# Tuning a minibinder against a protein adenylyltransferase

The starting design is a 63-residue helical minibinder that lays its second helix across a helix of its target, a protein adenylyltransferase. The structures here are computed, and every effect on binding is a prediction drawn from the modelled interface, with nothing measured.

Target: MKRLEEIQEILRQKKPILREKFKVKEIGIFGSFVRGEEKDTSDLDILVELERPVGLIKFVGLQNYLSDELGEKVDLVTKSALKPRIKKNILSEVVYI

Starting binder: SEEERRYRRIFYMLKYIFGGDDEEEEDLDDKEIARLAESALRVVKRNGLMSEEDIEKLLREAQ

Backbone model:
Amino acid sequence: MKRLEEIQEILRQKKPILREKFKVKEIGIFGSFVRGEEKDTSDLDILVELERPVGLIKFVGLQNYLSDELGEKVDLVTKSALKPRIKKNILSEVVYI
Amino acid sequence: SEEERRYRRIFYMLKYIFGGDDEEEEDLDDKEIARLAESALRVVKRNGLMSEEDIEKLLREAQ
Repeated sequence: MKRLEEIQEILRQKKPILREKFKVKEIGIFGSFVRGEEKDTSDLDILVELERPVGLIKFVGLQNYLSDELGEKVDLVTKSALKPRIKKNILSEVVYI
Repeated sequence: SEEERRYRRIFYMLKYIFGGDDEEEEDLDDKEIARLAESALRVVKRNGLMSEEDIEKLLREAQ
């Protein structure tokens, strides 16, 4: 099974917890894992949309939770934090769960 | 341990600087606090939320 397919399945299974505990409205994968360019040292790029903005501590708490559940070093990005220059490119490749 | 107490100080320093969450923090043990502090420092550095000089000052003050 591809590494990406395993990640998608785990995220699908965790979606109720992400919605209820972490207030996640939407979650997707982008970057090297989606493009098939990942290496063993690659971070897993995850895009989230939250119901409301959160502070630093809750943000890293979610990032750590996802890293633990997926077995990958997660680089978490909120949709609102995307810079305009790169936003279109990221949104064109993101795989939503 | 002394390292865990240091990370606890870092955690609260970062929370003071970057706070704004209205929600109460959960009961966290020292290991989870240290991990959160380490992860938060990584995010702060990665996103340029603090200068390298300010990060070094924070780390010295947490000793």

Binder residues L36, A40 and V43 cover a hydrophobic patch formed by the target's L56, F59 and V60. From the binder's first helix, F11 and F18 reach target I57 and L56. Along the polar edge, binder R35 and R46 form salt bridges with target D68 and D75, and binder S39 hydrogen-bonds to target N64.

All swaps are in the binder. Each mutant is built from, and compared with, the parent, meaning the best design so far.

## 1. A40I+R42I

Q: A40 rests on target L56 and V60, and R42 lies against the like-charged target K73. Would A40I+R42I lose grip?

A: Yes, its predicted grip loosens. I40 keeps the same partners and I42 has none, while the binder shifts and its V43 leaves target L56 and F59. Extra bulk at position 40 may wedge the helix away, though either swap could be responsible.

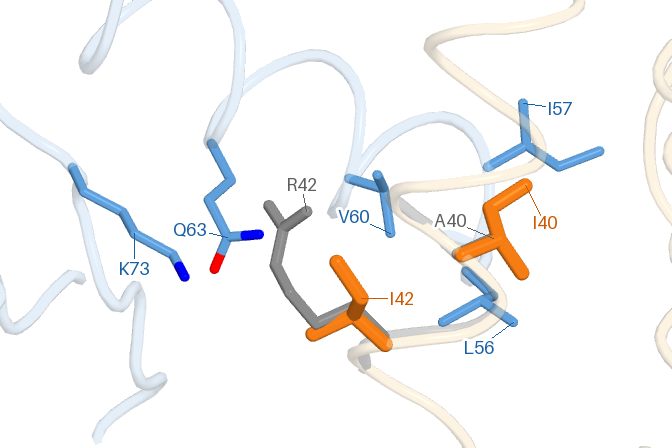
A40I+R42I near target L56, V60 and K73, with old side chains in gray, new ones in orange and target residues in blue. Dashes in these pictures mark polar contacts in a single prediction; the discussion ignores those that don't recur across predictions.

## 2. A40I+V43I

Q: A40 and V43 share target L56 and V60, and V43 also meets target F59. Does A40I+V43I push affinity up or down?

A: Far down, by prediction. No reliable bound arrangement emerges. Both swaps add carbon to the middle of the interface, which may have no room for it.

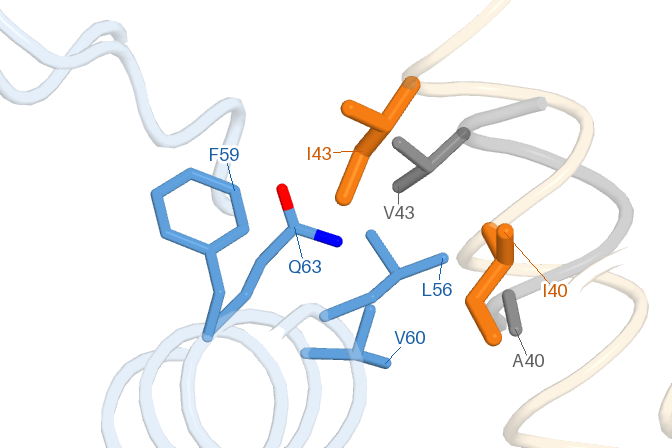
A40I+V43I facing target L56, F59 and V60.

## 3. V43I+V44I

Q: V43 sits on the hydrophobic patch, while V44 only grazes target L56. Does V43I+V44I strengthen binding?

A: No, modelled binding gets much weaker, and the binder cannot be placed with confidence. V43I is shared with the previous mutant, suggesting a tight fit at position 43, but it is not tested alone.

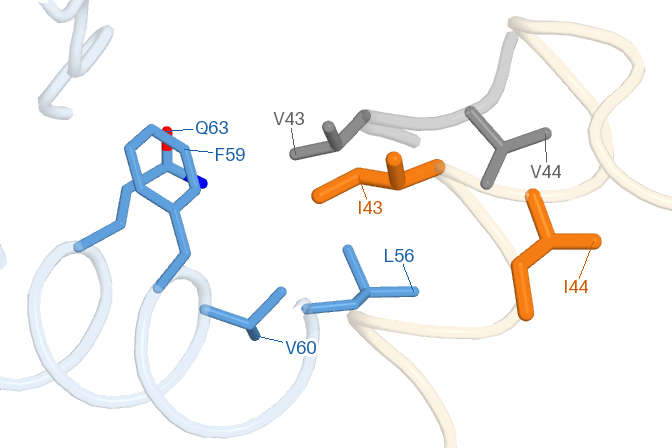
V43I+V44I beside target L56, F59 and V60.

## 4. E26D+V44M

Q: Loop residue E26 has no lasting target contact, and V44 brushes target L56. Is E26D+V44M a stronger or weaker binder?

A: Much weaker, as computed. D26 stays free, and M44 settles on target L56 while binder V43 loses it. In this setting, the long methionine may compete with its neighbor for the same leucine.

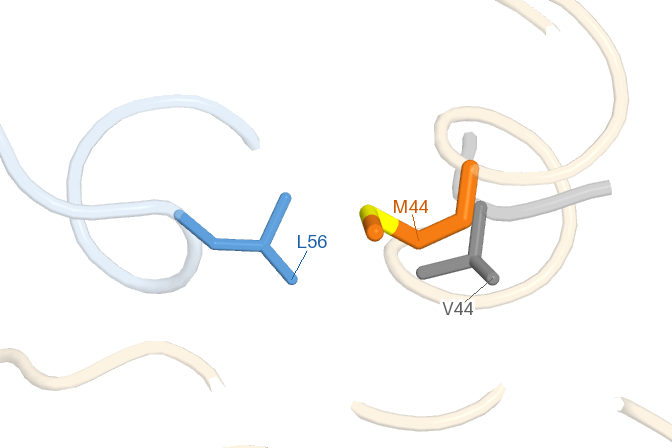
V44M next to target L56.

## 5. D21F+R35K+R46Q

Q: D21 has no steady partner, R35 meets target N64 and D68, and R46 meets target Q63 and D75. Suppose D21F+R35K+R46Q is introduced: what happens to binding?

A: It is expected to weaken sharply, and the model finds no dependable placement. Glutamine cannot form a salt bridge, lysine has less reach than arginine, and phenylalanine takes a charge from the loop. Any of these could contribute.

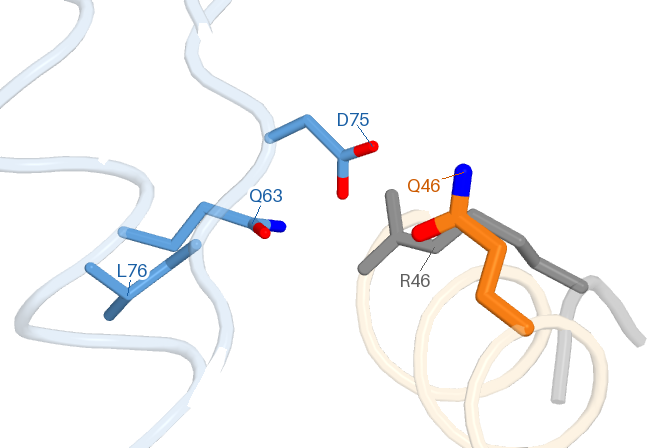
R46Q near target Q63, D75 and L76.

## 6. E24D+E25D

Q: Neither E24 nor E25, both in the binder's loop, holds on to the target. Would E24D+E25D loosen the grip?

A: No, the predicted grip tightens, and this mutant becomes the parent. D24 lies against target I57 and forms a salt bridge with target K58, which binder D21 now pairs with too. D25 stays free. Aspartate keeps the charge on a shorter side chain, so the benefit probably comes from how the loop presents its acids.

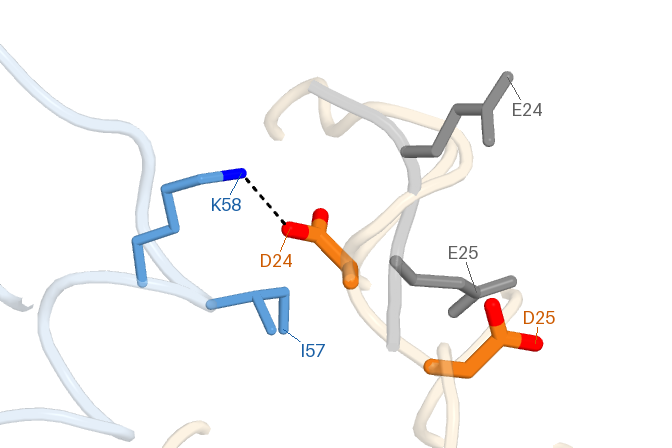
E24D+E25D near target I57 and K58, with the old binder laid onto the new pose.

## 7. R35A+L36H

Q: R35 leans on target N64 and pairs with target D68, while L36 covers target V60. Which way does R35A+L36H move affinity?

A: Steeply down, in the model. A35 reaches nothing, H36 still meets target V60, and binder A40 loses target L56. New polar contacts farther along the helix apparently cannot make up for a lost salt bridge and a more polar cover on the patch.

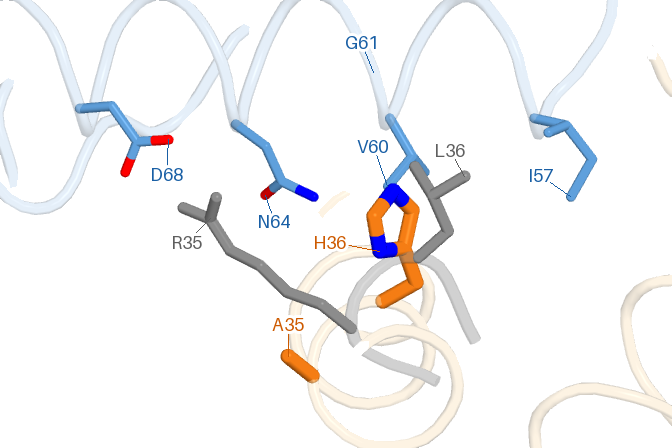
R35A+L36H opposite target V60, N64 and D68.

## 8. D21S+L36R+V43A

Q: D21 pairs with target K58, L36 covers target V60, and V43 spans the hydrophobic patch. Does D21S+L36R+V43A strengthen binding?

A: No, predicted binding weakens. The binder shifts, S21 has no partner, R36 only skims target V60 and N64, and A43 retains just target F59. Binder D24 also lets go. Thinner hydrophobic packing and lost loop salt bridges are both plausible causes.

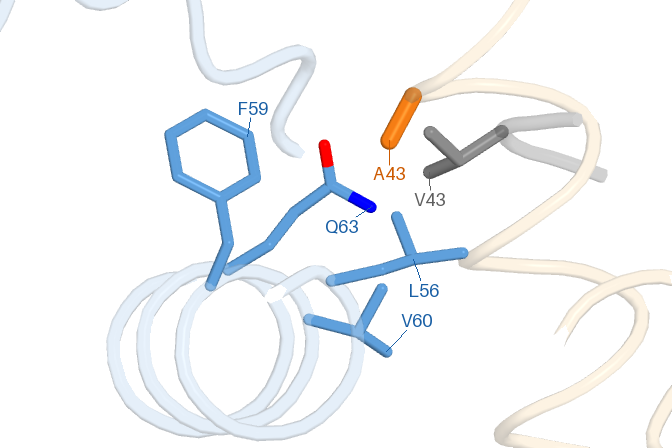
V43A over target L56, F59 and V60.

## 9. L28E+V44M

Q: Loop residue L28 makes no stable target contact, and V44 is at the fringe of target L56. Would you call L28E+V44M stronger or weaker?

A: Far weaker, by prediction, with no trustworthy bound structure to inspect. As in mutant 4, methionine may fit poorly among the present neighbors, although a second swap again clouds the picture.

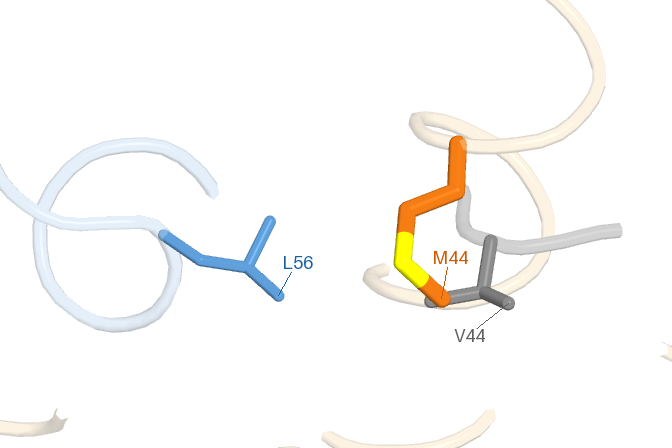
V44M alongside target L56.

## 10. S1D+Y16R+L41Y

Q: S1 at the binder's tip, Y16 in its first helix and L41 in its second all lack steady target contacts. What would S1D+Y16R+L41Y do to binding?

A: It is predicted to weaken greatly. The new residues do not engage the target either, yet the binder shifts, its K15 meets target I57, and its loop releases target K58. The effect seems indirect, perhaps arising from how the binder's own helices fit together.

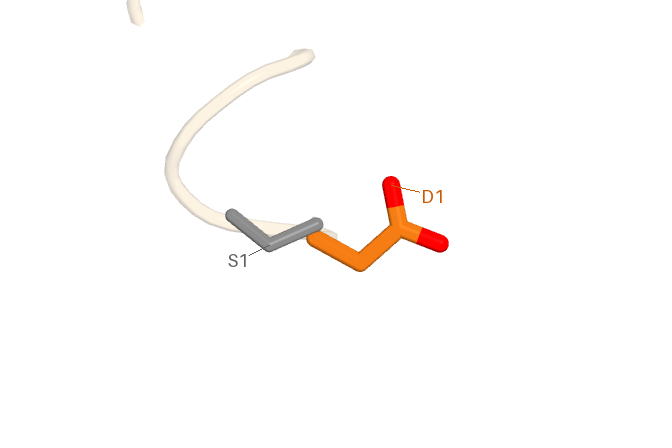
S1D, with the old binder laid onto the new pose and no target residue near enough to draw.

## 11. L28E+D54E

Q: Neither L28 nor D54, in the binder's third helix, has a regular target partner. Would L28E+D54E lose grip?

A: No, the computed grip stays about the same, and the parent is kept. Neither glutamate engages the target. The loop's salt bridges to target K58 vanish, while binder R42 bonds to the backbone of target V74 and binder R46 pairs with target D45. Gains and losses may cancel.

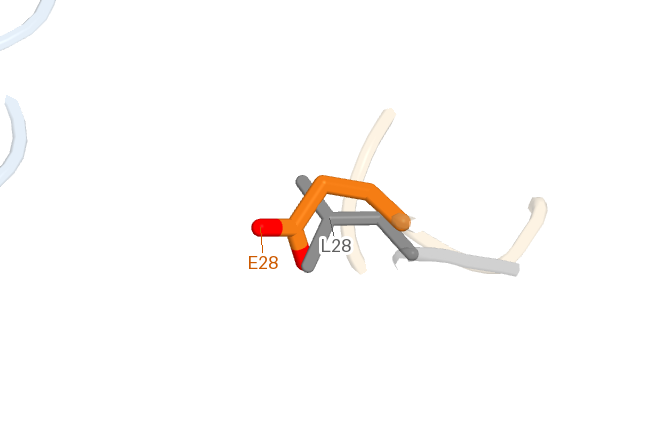
L28E, with the old binder overlaid on the new pose and no target residue within drawing range.

## 12. F11L+A40G

Q: F11 rests on target I57, and A40 on target L56 and V60. Does F11L+A40G push affinity up or down?

A: Neither direction, the model suggests, so the parent stays. L11 only brushes target I57, and G40 does the same to target V60. Binder K15 picks up target I57, but the salt bridges to target K58 go. Smaller side chains seem tolerable here, perhaps because other residues compensate.

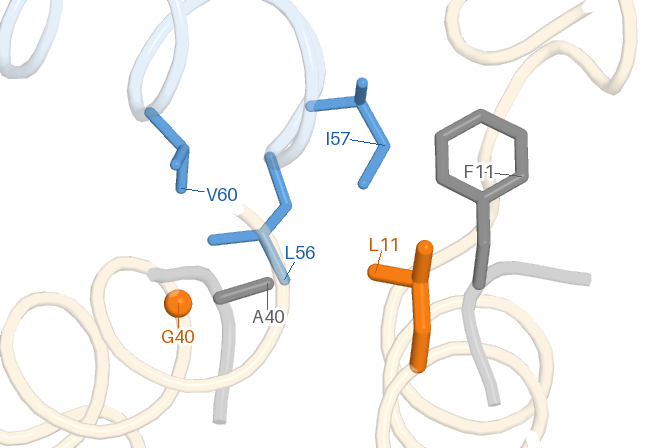
F11L+A40G near target L56, I57 and V60.

## 13. F18S+E23D

Q: F18 presses on target L56, while loop residue E23 has no steady partner. Does F18S+E23D strengthen binding?

A: No, predicted binding gets much weaker. S18 still touches target L56 and D23 stays free, but binder D21 loses target K58 and binder D24 leaves target I57. A small polar serine probably buries the leucine far less well than an aromatic ring, though the loop swap may share the blame.

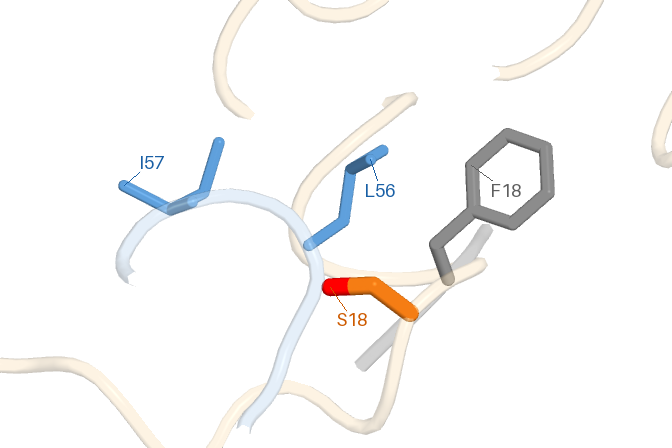
F18S beside target L56 and I57.

## 14. E23F+L36N

Q: E23 is unengaged, and L36 lies on target V60. Is E23F+L36N a stronger or weaker binder?

A: Weaker, as modelled. F23 finds target I57, and N36 trades target V60 for a hydrogen bond to target N64. Binder D24 loses target I57, and the salt bridges to target K58 break. The new contacts appear to be worth less than those they replace.

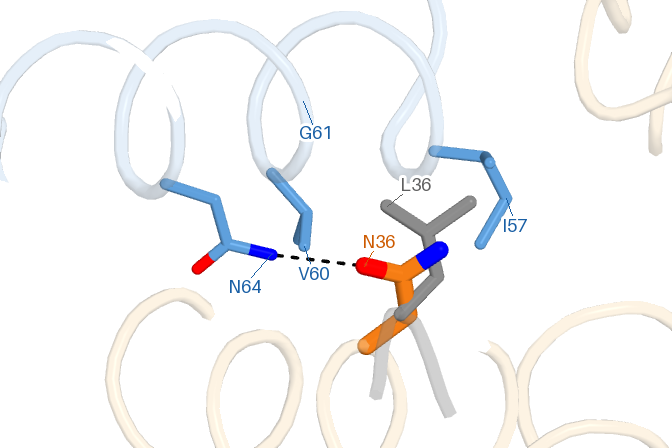
L36N near target V60 and N64.

## 15. F11L+A40G+V44M

Q: F11 meets target I57, A40 sits on target L56 and V60, and V44 grazes target L56. Suppose F11L+A40G+V44M is introduced: what happens to binding?

A: It is predicted to improve, and this mutant becomes the parent. The binder shifts, with L11 on target I57 and both G40 and M44 in only light contact. Binder L14 and K15 now meet target L56, and K15 also reaches target I57, although the salt bridges to target K58 are lost.

Only V44M separates this from mutant 12, so methionine helps here despite appearing in two earlier losses. The smaller residues at 11 and 40 may allow a repositioning that accommodates it.

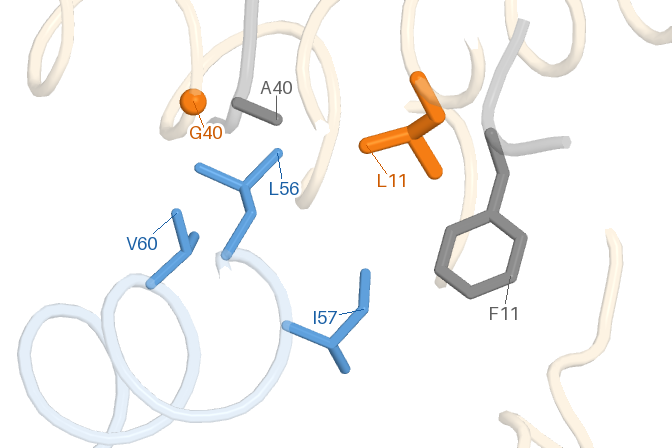
The F11L and A40G swaps by target L56, I57 and V60.

## 16. L28E+D54E

Q: In the new parent, L28 and D54 still have no steady hold on the target. Would L28E+D54E loosen its grip?

A: No, the predicted grip tightens, and both swaps are kept. E28 lies against target I57, while E54 stays free. Binder D25 takes over from binder D22 beside target G55 and hydrogen-bonds to the backbone of target I57 and K58.

Those residues lie at the start of a helix, where exposed backbone NH groups suit an aspartate. The same swaps change little in mutant 11, so their value probably depends on the shifted pose.

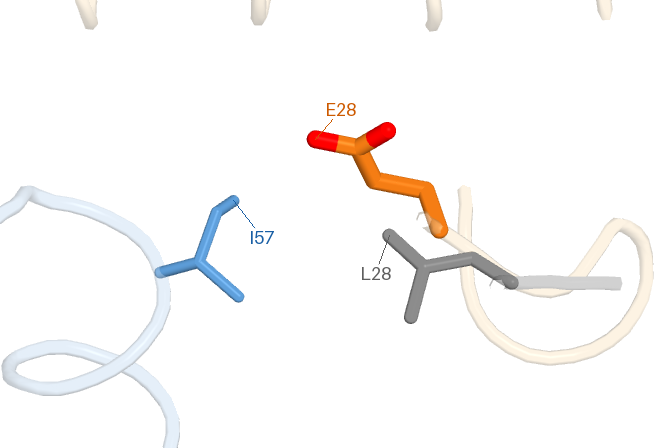
L28E next to target I57.

## What this target wants

The best design is mutant 16, which carries F11L+E24D+E25D+L28E+A40G+V44M+D54E. It is predicted to bind far better than the start, with a confidently modelled interface.

Final binder: SEEERRYRRILYMLKYIFGGDDEDDEDEDDKEIARLAESGLRVMKRNGLMSEEEIEKLLREAQ

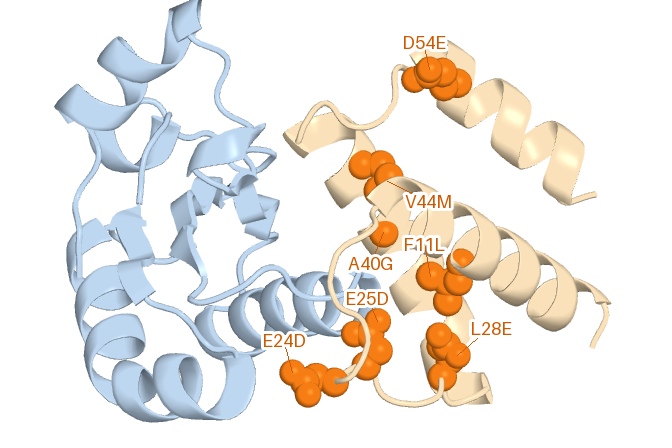
The final complex, with the target in pale blue, the binder in pale orange and side chains that differ from the start as orange spheres.

The predictions favor nonpolar cover for target L56, I57 and F59, supplied by binder L14, F18 and V43 and probably by the carbon stems of K15 and E28. They also favor an acidic loop: binder D21 and D24 end up paired with target R52, while D25 caps the target helix. Along the polar edge, binder arginines 35, 42 and 46 pair with target D68, D75 and D45 respectively. Binder S39 hydrogen-bonds to target N64, and binder N47 to the backbone of target L76 and T78.

Because the swaps come in groups, the cautions are tentative. The predictions favor keeping those arginines, an aromatic ring at binder position 18, leucine at 36, a tiny residue at 40 and valine at 43. They disfavor polar replacements at 18 or 36 and extra bulk at 40 or 43. Methionine at 44 is favored only alongside F11L+A40G, so a swap that disappoints in one parent can be worth revisiting in new surroundings.